# Exploring a minibinder interface with a nucleotidyltransferase

The target is a nucleotidyltransferase from Bacteroidota, or possibly one domain of it.

Target sequence: MSFFGKTHKRIIQKFLDEEVEFVLMGGHAAVFYGVRRTTADIDILVKPTLANGERIMKAFKALKLDTSGIAPEDFASQNVFTFGMEPDAVDILTYTIGLDVETVFRNAQVHKIDDLKLKVIDLRDLLKNKESLNRKDEKGLVDQQDILALRRILKMK

Starting 94-residue minibinder: EKYFFYFILRSPEEAEVMKKVMREVKKLMEELLKEGKDPEDIAKEAVSQFRKDLEKEAKKESKGNKEFEKNLEEEFKKREKELLKFFLDFLKSQ

Predicted starting complex, target first:
Amino acid sequence: MSFFGKTHKRIIQKFLDEEVEFVLMGGHAAVFYGVRRTTADIDILVKPTLANGERIMKAFKALKLDTSGIAPEDFASQNVFTFGMEPDAVDILTYTIGLDVETVFRNAQVHKIDDLKLKVIDLRDLLKNKESLNRKDEKGLVDQQDILALRRILKMK
Amino acid sequence: EKYFFYFILRSPEEAEVMKKVMREVKKLMEELLKEGKDPEDIAKEAVSQFRKDLEKEAKKESKGNKEFEKNLEEEFKKREKELLKFFLDFLKSQ
């Protein structure tokens, strides 16, 4: 049973091939740590530098994506990129709520998932990120459930 | 591959609005396809409905922040033609 969907694996593989600096976060990271729920889109934090933006553009071109509306500089600014539709949706973020990006990258650890070696946000950083979100309605309820689950998981370590 | 469509947004909140509207319009497209309607007609209707739903949802979530509404409207207008192609590709893949 694959952890990632086919489309998500394809994107992650190309990011690895082009040496994009990225970290898995959000719902997939929560599930990776043992939160028992489904999640659809994948959240990827990228290092917000021009050099990394150029690597991302190369990965997009290798994926044969229309990049006419994107420049490498867009990845060096505070942006959120949404790609596709569920269940293949991907969010690429250049910043995090509650933590700076440098801290997230410094603490992230490499894990092997589905034969892919990629960085996953540290458990404590994921928790801090979730605690810093002030989302309302259904998203806020999911965040609160994740916070409780992650606190329990952290205690068992 | 045209199945990989994107928007560039300035905040997670803007992204959530776009994704919500996308999810709702996907359901509409699937329903119309089951009714036997032509994929090109469905795609055009879906883009029109996307614009309407986006405007409504953006106003609801903006809390009076006109920049929020403007950002979403501008990104939709920028990507509208590519969205039509993306919807058509999706419908043909079903």

The target's site centres on strand V80–F83, with nonpolar residues such as L65, I70, M85 and L93 and acidic ones such as D41, E86 and D91 around it.

All structures here are computed, and each effect on binding is a model's judgement of the interface, not a measurement. Each trial alters the incumbent, the best design so far. Substituted residues belong to the binder, and their contact partners to the target.

## Trial 1: F4M and R10K

Loop residue F4 touches I11, L65 and F83, while binder R10 hydrogen-bonds through its backbone to Y95. What is the expected effect of these substitutions?

Prediction: Enhanced binding, so both are kept. M4 retains L65 and F83, and K10 adds a hydrogen bond to N79. That bond may help, but neither substitution is tested alone.

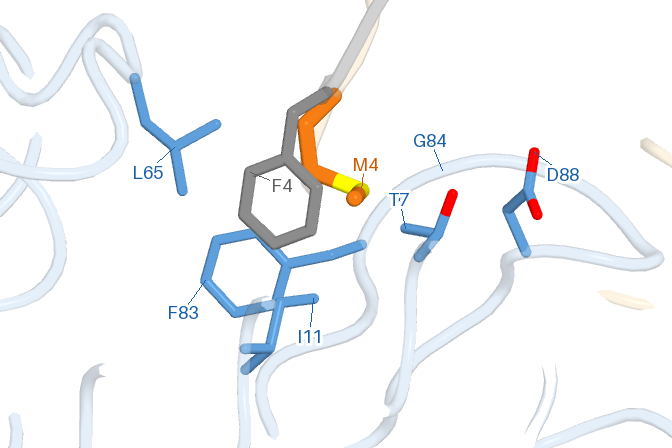
F4M near target I11, L65 and F83, with the old side chain gray, the new orange and target residues blue. Each close-up shows one of several predicted models, with close polar atoms joined by dashes; the text follows the consensus of the predictions, so the two can differ.

## Trial 2: L9K and F90Q

Strand residue L9 pairs its backbone with V80, and F90 in helix 3 rests against M85. Do these substitutions raise binding?

Prediction: No, they lower it sharply. Both contacts persist, though binder K19 stops packing against D91. The contacts leave so large a drop unexplained.

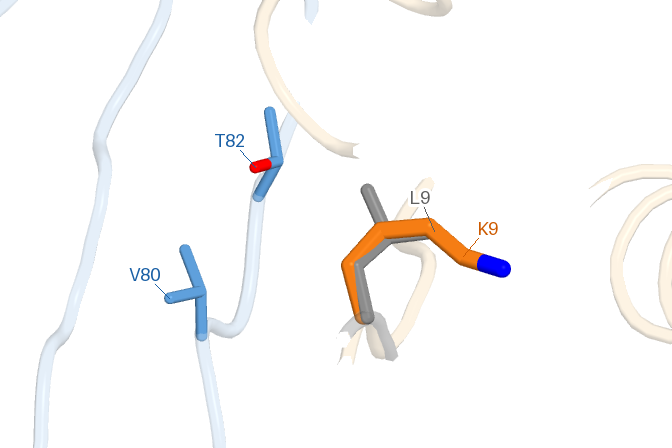
L9K beside target V80 and T82.

## Trial 3: K19I and K20S

In helix 1, K19 forms salt bridges with D41 and D91 and touches T82; K20 has no stable partner. Is this pair likely to strengthen binding?

Prediction: No, it probably weakens it. I19 keeps only T82, and binder E16 loses a salt bridge to R135. Removing positive charge beside the aspartates is a plausible cause.

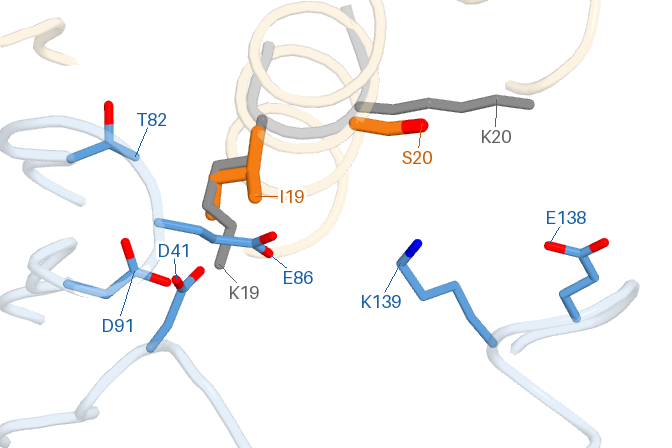
K19I and K20S with target D41, T82 and D91.

## Trial 4: F90Y

This substitution adds a hydroxyl to the ring lying against M85. How should binding respond?

Prediction: It should barely change, and the incumbent stays. Y90 still meets M85, suggesting that either ring serves.

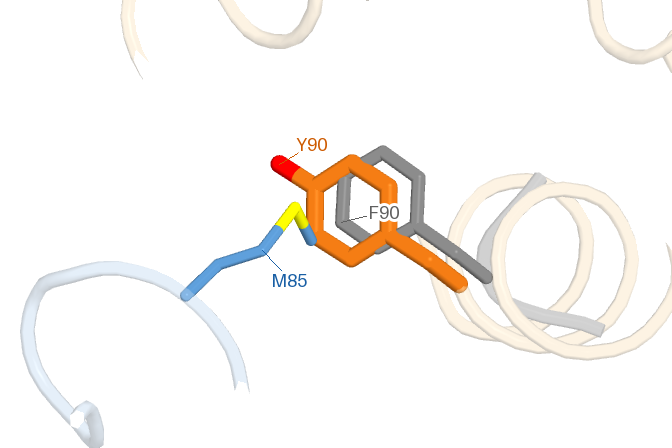
F90Y beside target M85.

## Trial 5: P12I

P12, at the start of helix 1, touches V80. Does isoleucine raise binding?

Prediction: It does, and it joins the incumbent. I12 reaches L93, Y95 and I97, and its backbone hydrogen-bonds to Y95, while the backbone of binder K10 switches to Q78. The branched side chain probably covers this hydrophobic patch better.

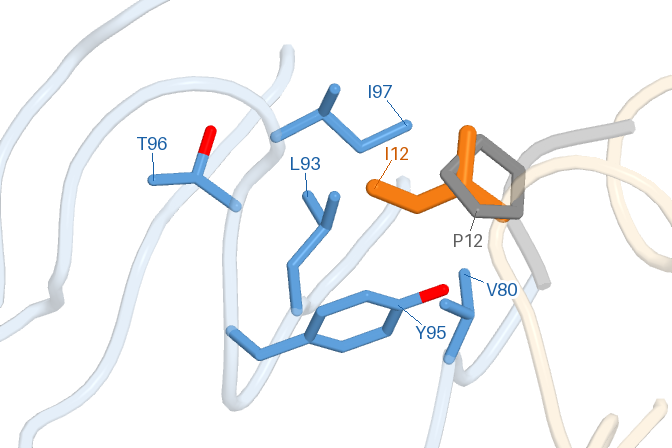
P12I among target V80, L93, Y95 and I97.

## Trial 6: Y3K

Loop residue Y3 only grazes target R10. Is lysine likely to strengthen binding?

Prediction: No, it is probably neutral, and it is not kept. K3 finds no lasting partner, but there seems little to lose.

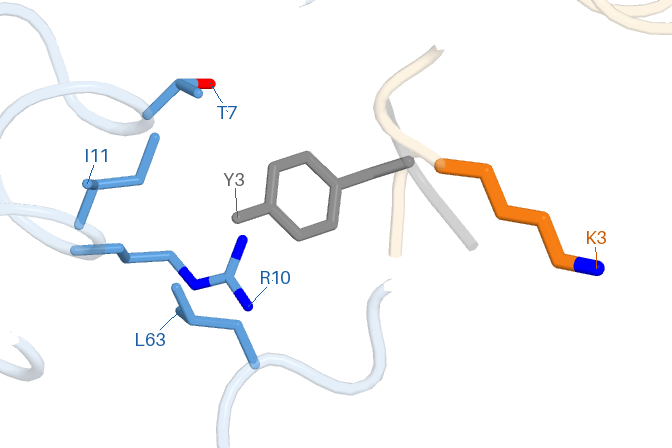
Y3K near target T7, R10 and I11.

## Trial 7: E1K and K2M

At the binder's tip, E1 brushes L63 and K64, and K2 brushes K64 and D66. What effect should we expect?

Prediction: Essentially none, so the incumbent stands. M2 settles against target R10, which K1 skims. This end may be too flexible for those contacts to matter.

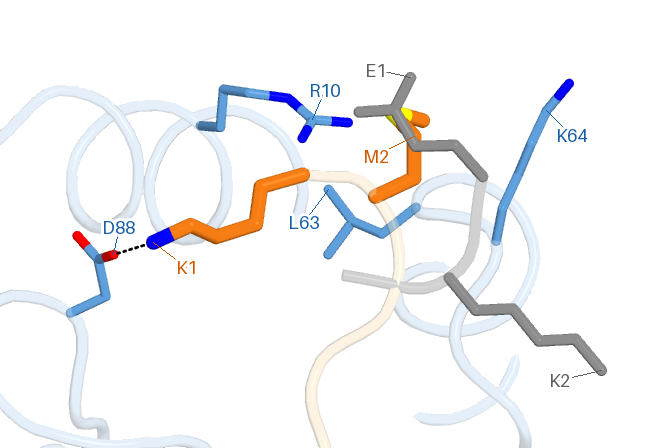
E1K and K2M near target R10, L63 and K64, with the old binder overlaid on the new pose.

## Trial 8: Y3E, I12E and K26E

Y3 grazes target R10, I12 covers L93, Y95 and I97, and K26 in helix 1 touches M85 and hydrogen-bonds to the E86 backbone. Do three glutamates raise binding?

Prediction: No, they lower it greatly. E3 has no steady contact, E26 loses the hydrogen bond, and E12 packs only against L93, close to D43 and D91. Repulsion and lost packing are plausible causes, though no substitution is isolated.

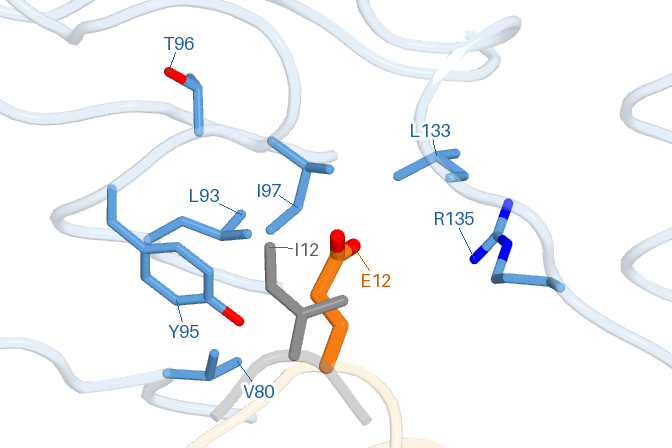
I12E with target L93, Y95 and I97.

## Trial 9: F7I

Strand residue F7 pairs its backbone with T82. Is isoleucine likely to strengthen binding?

Prediction: No, it probably weakens it. I7 keeps the pairing, so the contacts do not explain the apparent preference for phenylalanine.

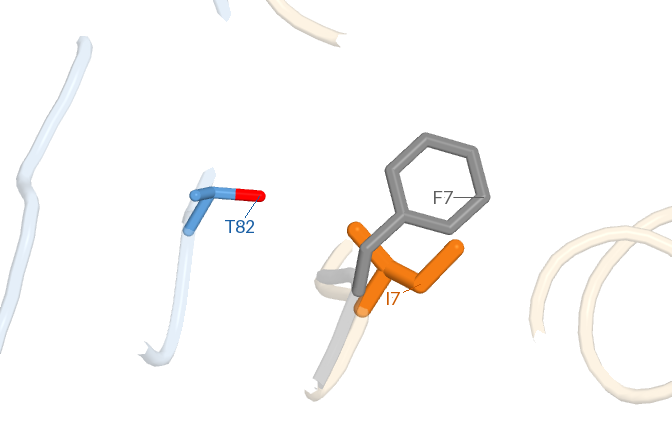
F7I beside target T82.

## Trial 10: L9K and K26R

L9 pairs with V80, while K26 meets M85 and the E86 backbone. What should happen to binding?

Prediction: It should diminish greatly. Both new residues preserve those contacts. Because L9K also features in trial 2, suspicion falls on it; perhaps lysine destabilizes the binder's own packing.

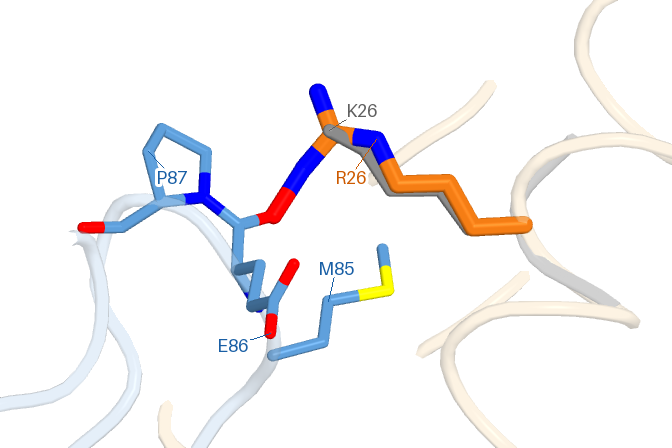
K26R beside target M85, E86 and P87.

## Trial 11: M4A, F7R and M29F

M4 touches L65 and F83, F7 pairs with T82, and M29 in helix 1 meets M85. Does this combination raise binding?

Prediction: No, it lowers it steeply. A4 and F29 make no steady contacts, although R7 adds packing against T82 and a hydrogen bond to the G84 backbone. Losing nonpolar contacts and the ring at position 7 may both contribute.

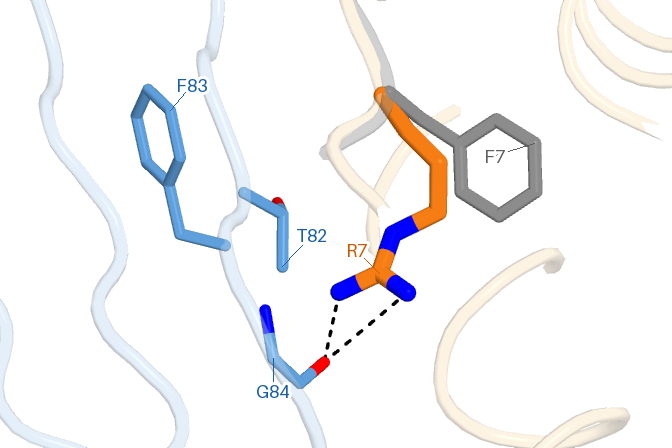
F7R alongside target T82, F83 and G84.

## Trial 12: Y6W and M22I

Loop residue Y6 lies against L65, I70 and F83 and hydrogen-bonds to the G69 backbone; M22 in helix 1 touches M85. Is stronger binding likely?

Prediction: No, the pair is probably neutral and is set aside. W6 additionally reaches F60, F81, T82, V90 and I92, and I22 adds G84. Losing the G69 bond and binder F5's backbone bond to G84 may offset that packing.

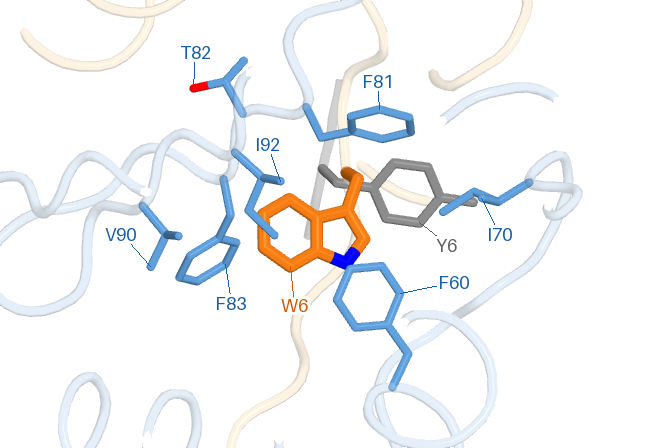
Y6W among target F60, I70, F81 and F83.

## Trial 13: S11G and R23K

Loop residue S11 lightly touches Q78, V80 and Y95. R23 in helix 1 leans on E86 and forms a salt bridge with it. What is the expected effect?

Prediction: Greatly diminished binding. K23 hardly reaches E86, and G11 remains peripheral. The lost bridge, glycine's flexibility or both could be responsible.

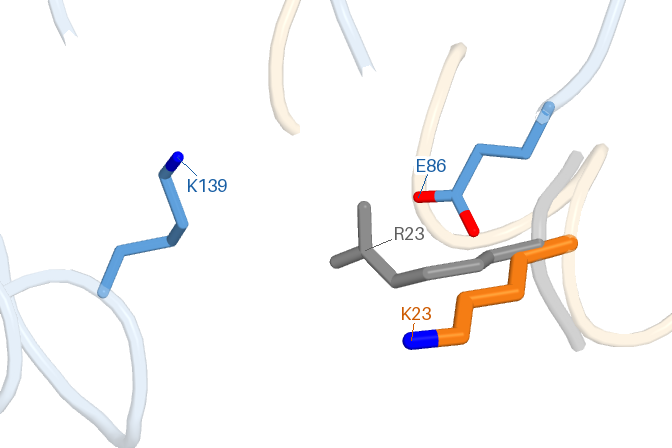
R23K near target E86 and K139.

## Trial 14: Y6I, I8K and E61A

Y6 contacts L65, G69, I70 and F83, strand residue I8 touches N79 and F81, and E61 in helix 2 has no stable partner. Do these substitutions raise binding?

Prediction: They do, and all three carry forward. I6 trades the G69 bond for packing against F60 and F81. K8 takes up that bond and forms a salt bridge with D74, while A61 remains unengaged. Binder Y3 and M4 gain hydrogen bonds to D66. Any of these gains may contribute.

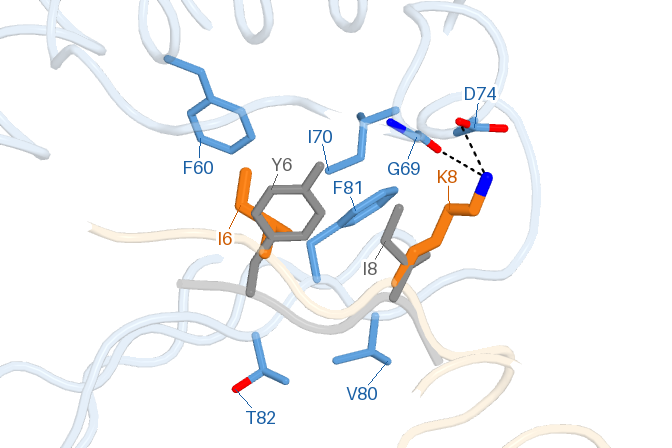
Y6I and I8K with target F60, G69, D74 and F81.

## Trial 15: Y3R and F7S

Y3 now hydrogen-bonds to D66, and F7 both pairs with and rests against T82. Are these substitutions likely to strengthen binding?

Prediction: No, they probably weaken it. R3 lets go of D66, and S7 keeps only the backbone bond. Either loss could matter, and trial 9 also points to position 7.

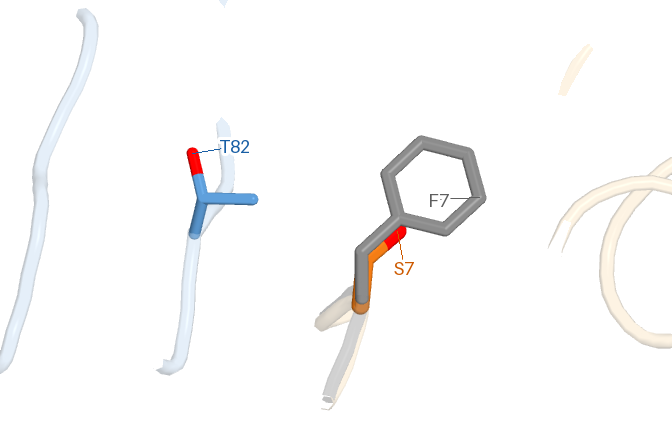
F7S beside target T82.

## Trial 16: K8L and E55K

K8 engages G69, D74, N79 and F81, whereas E55 in helix 2 has no lasting contact. How is binding expected to change?

Prediction: Hardly at all, so the incumbent remains. L8 nestles against I70, D74, N79 and F81, K55 finds no partner, and binder E16 gains a salt bridge to K139. These gains may compensate for lysine's lost polar bonds.

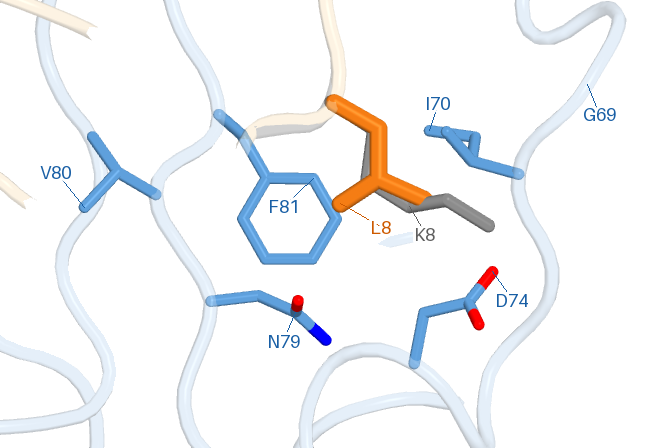
K8L among target I70, D74, N79 and F81.

## Trial 17: M4F, L9S and R79F

M4 touches L65, F83 and G84 and shares a backbone bond with D66. L9 pairs with V80, and R79 in helix 3 hydrogen-bonds to the S68 backbone. Is stronger binding likely?

Prediction: No, it is probably weaker. F4 gains T7 but loses the D66 bond, S9 stays paired, and F79 leaves S68. Binder R23 also loses its salt bridge to E86, so several losses may add up.

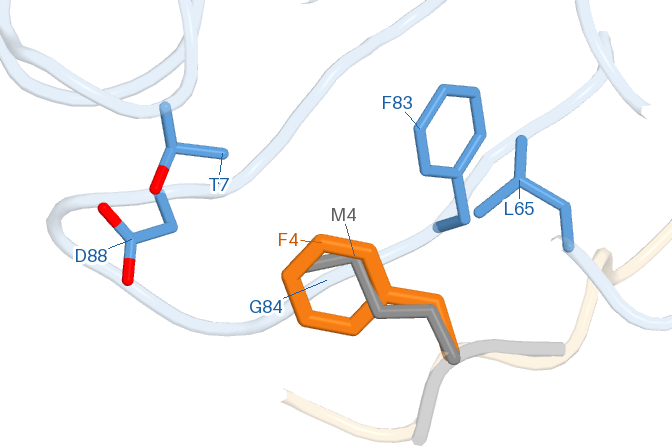
M4F near target T7, L65, F83 and G84.

## The resulting design

The overall best comes from trial 14 and is predicted to bind far better than the start. It carries F4M, Y6I, I8K, R10K, P12I and E61A.

Final sequence: EKYMFIFKLKSIEEAEVMKKVMREVKKLMEELLKEGKDPEDIAKEAVSQFRKDLEKEAKKASKGNKEFEKNLEEEFKKREKELLKFFLDFLKSQ

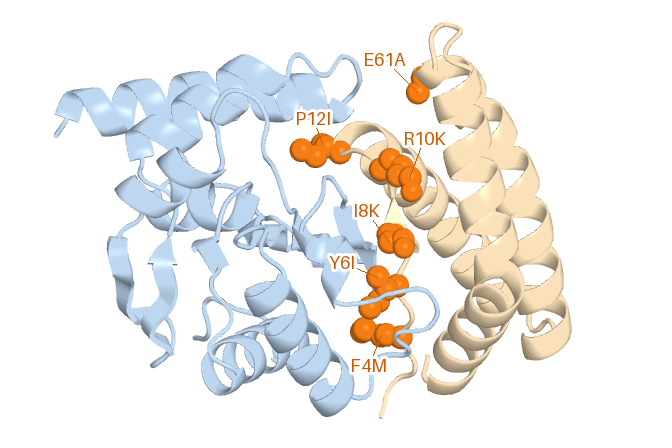
The final complex, with the target pale blue, the binder pale orange and side chains that differ from the start as orange spheres.

## What this target wants

The predictions favor a short binder strand paired with target V80 and T82, carrying phenylalanine at 7 and probably leucine at 9. Every design replacing either fares worse despite intact pairing, although L9 is never changed alone.

They also favor nonpolar side chains flanking that strand. The clearest case is isoleucine at 12, against target L93, Y95 and I97. Methionine at 4 and isoleucine at 6 cover target L65 and F83, with support only from combined substitutions. Position 8 appears to accept lysine or leucine.

Along the helices, the favored design places K19 by target D41 and D91, and R23 and K26 by target E86. Nonpolar residues surround target M85, with phenylalanine or tyrosine serving at binder position 90.

The predictions discourage designs with glutamate near the target's acidic residues, polar side chains at 7 or 9, or broken salt bridges at 19 and 23. Extra contacts alone, whether from the binder's tip or a bulky residue at 6, do not ensure better predicted binding.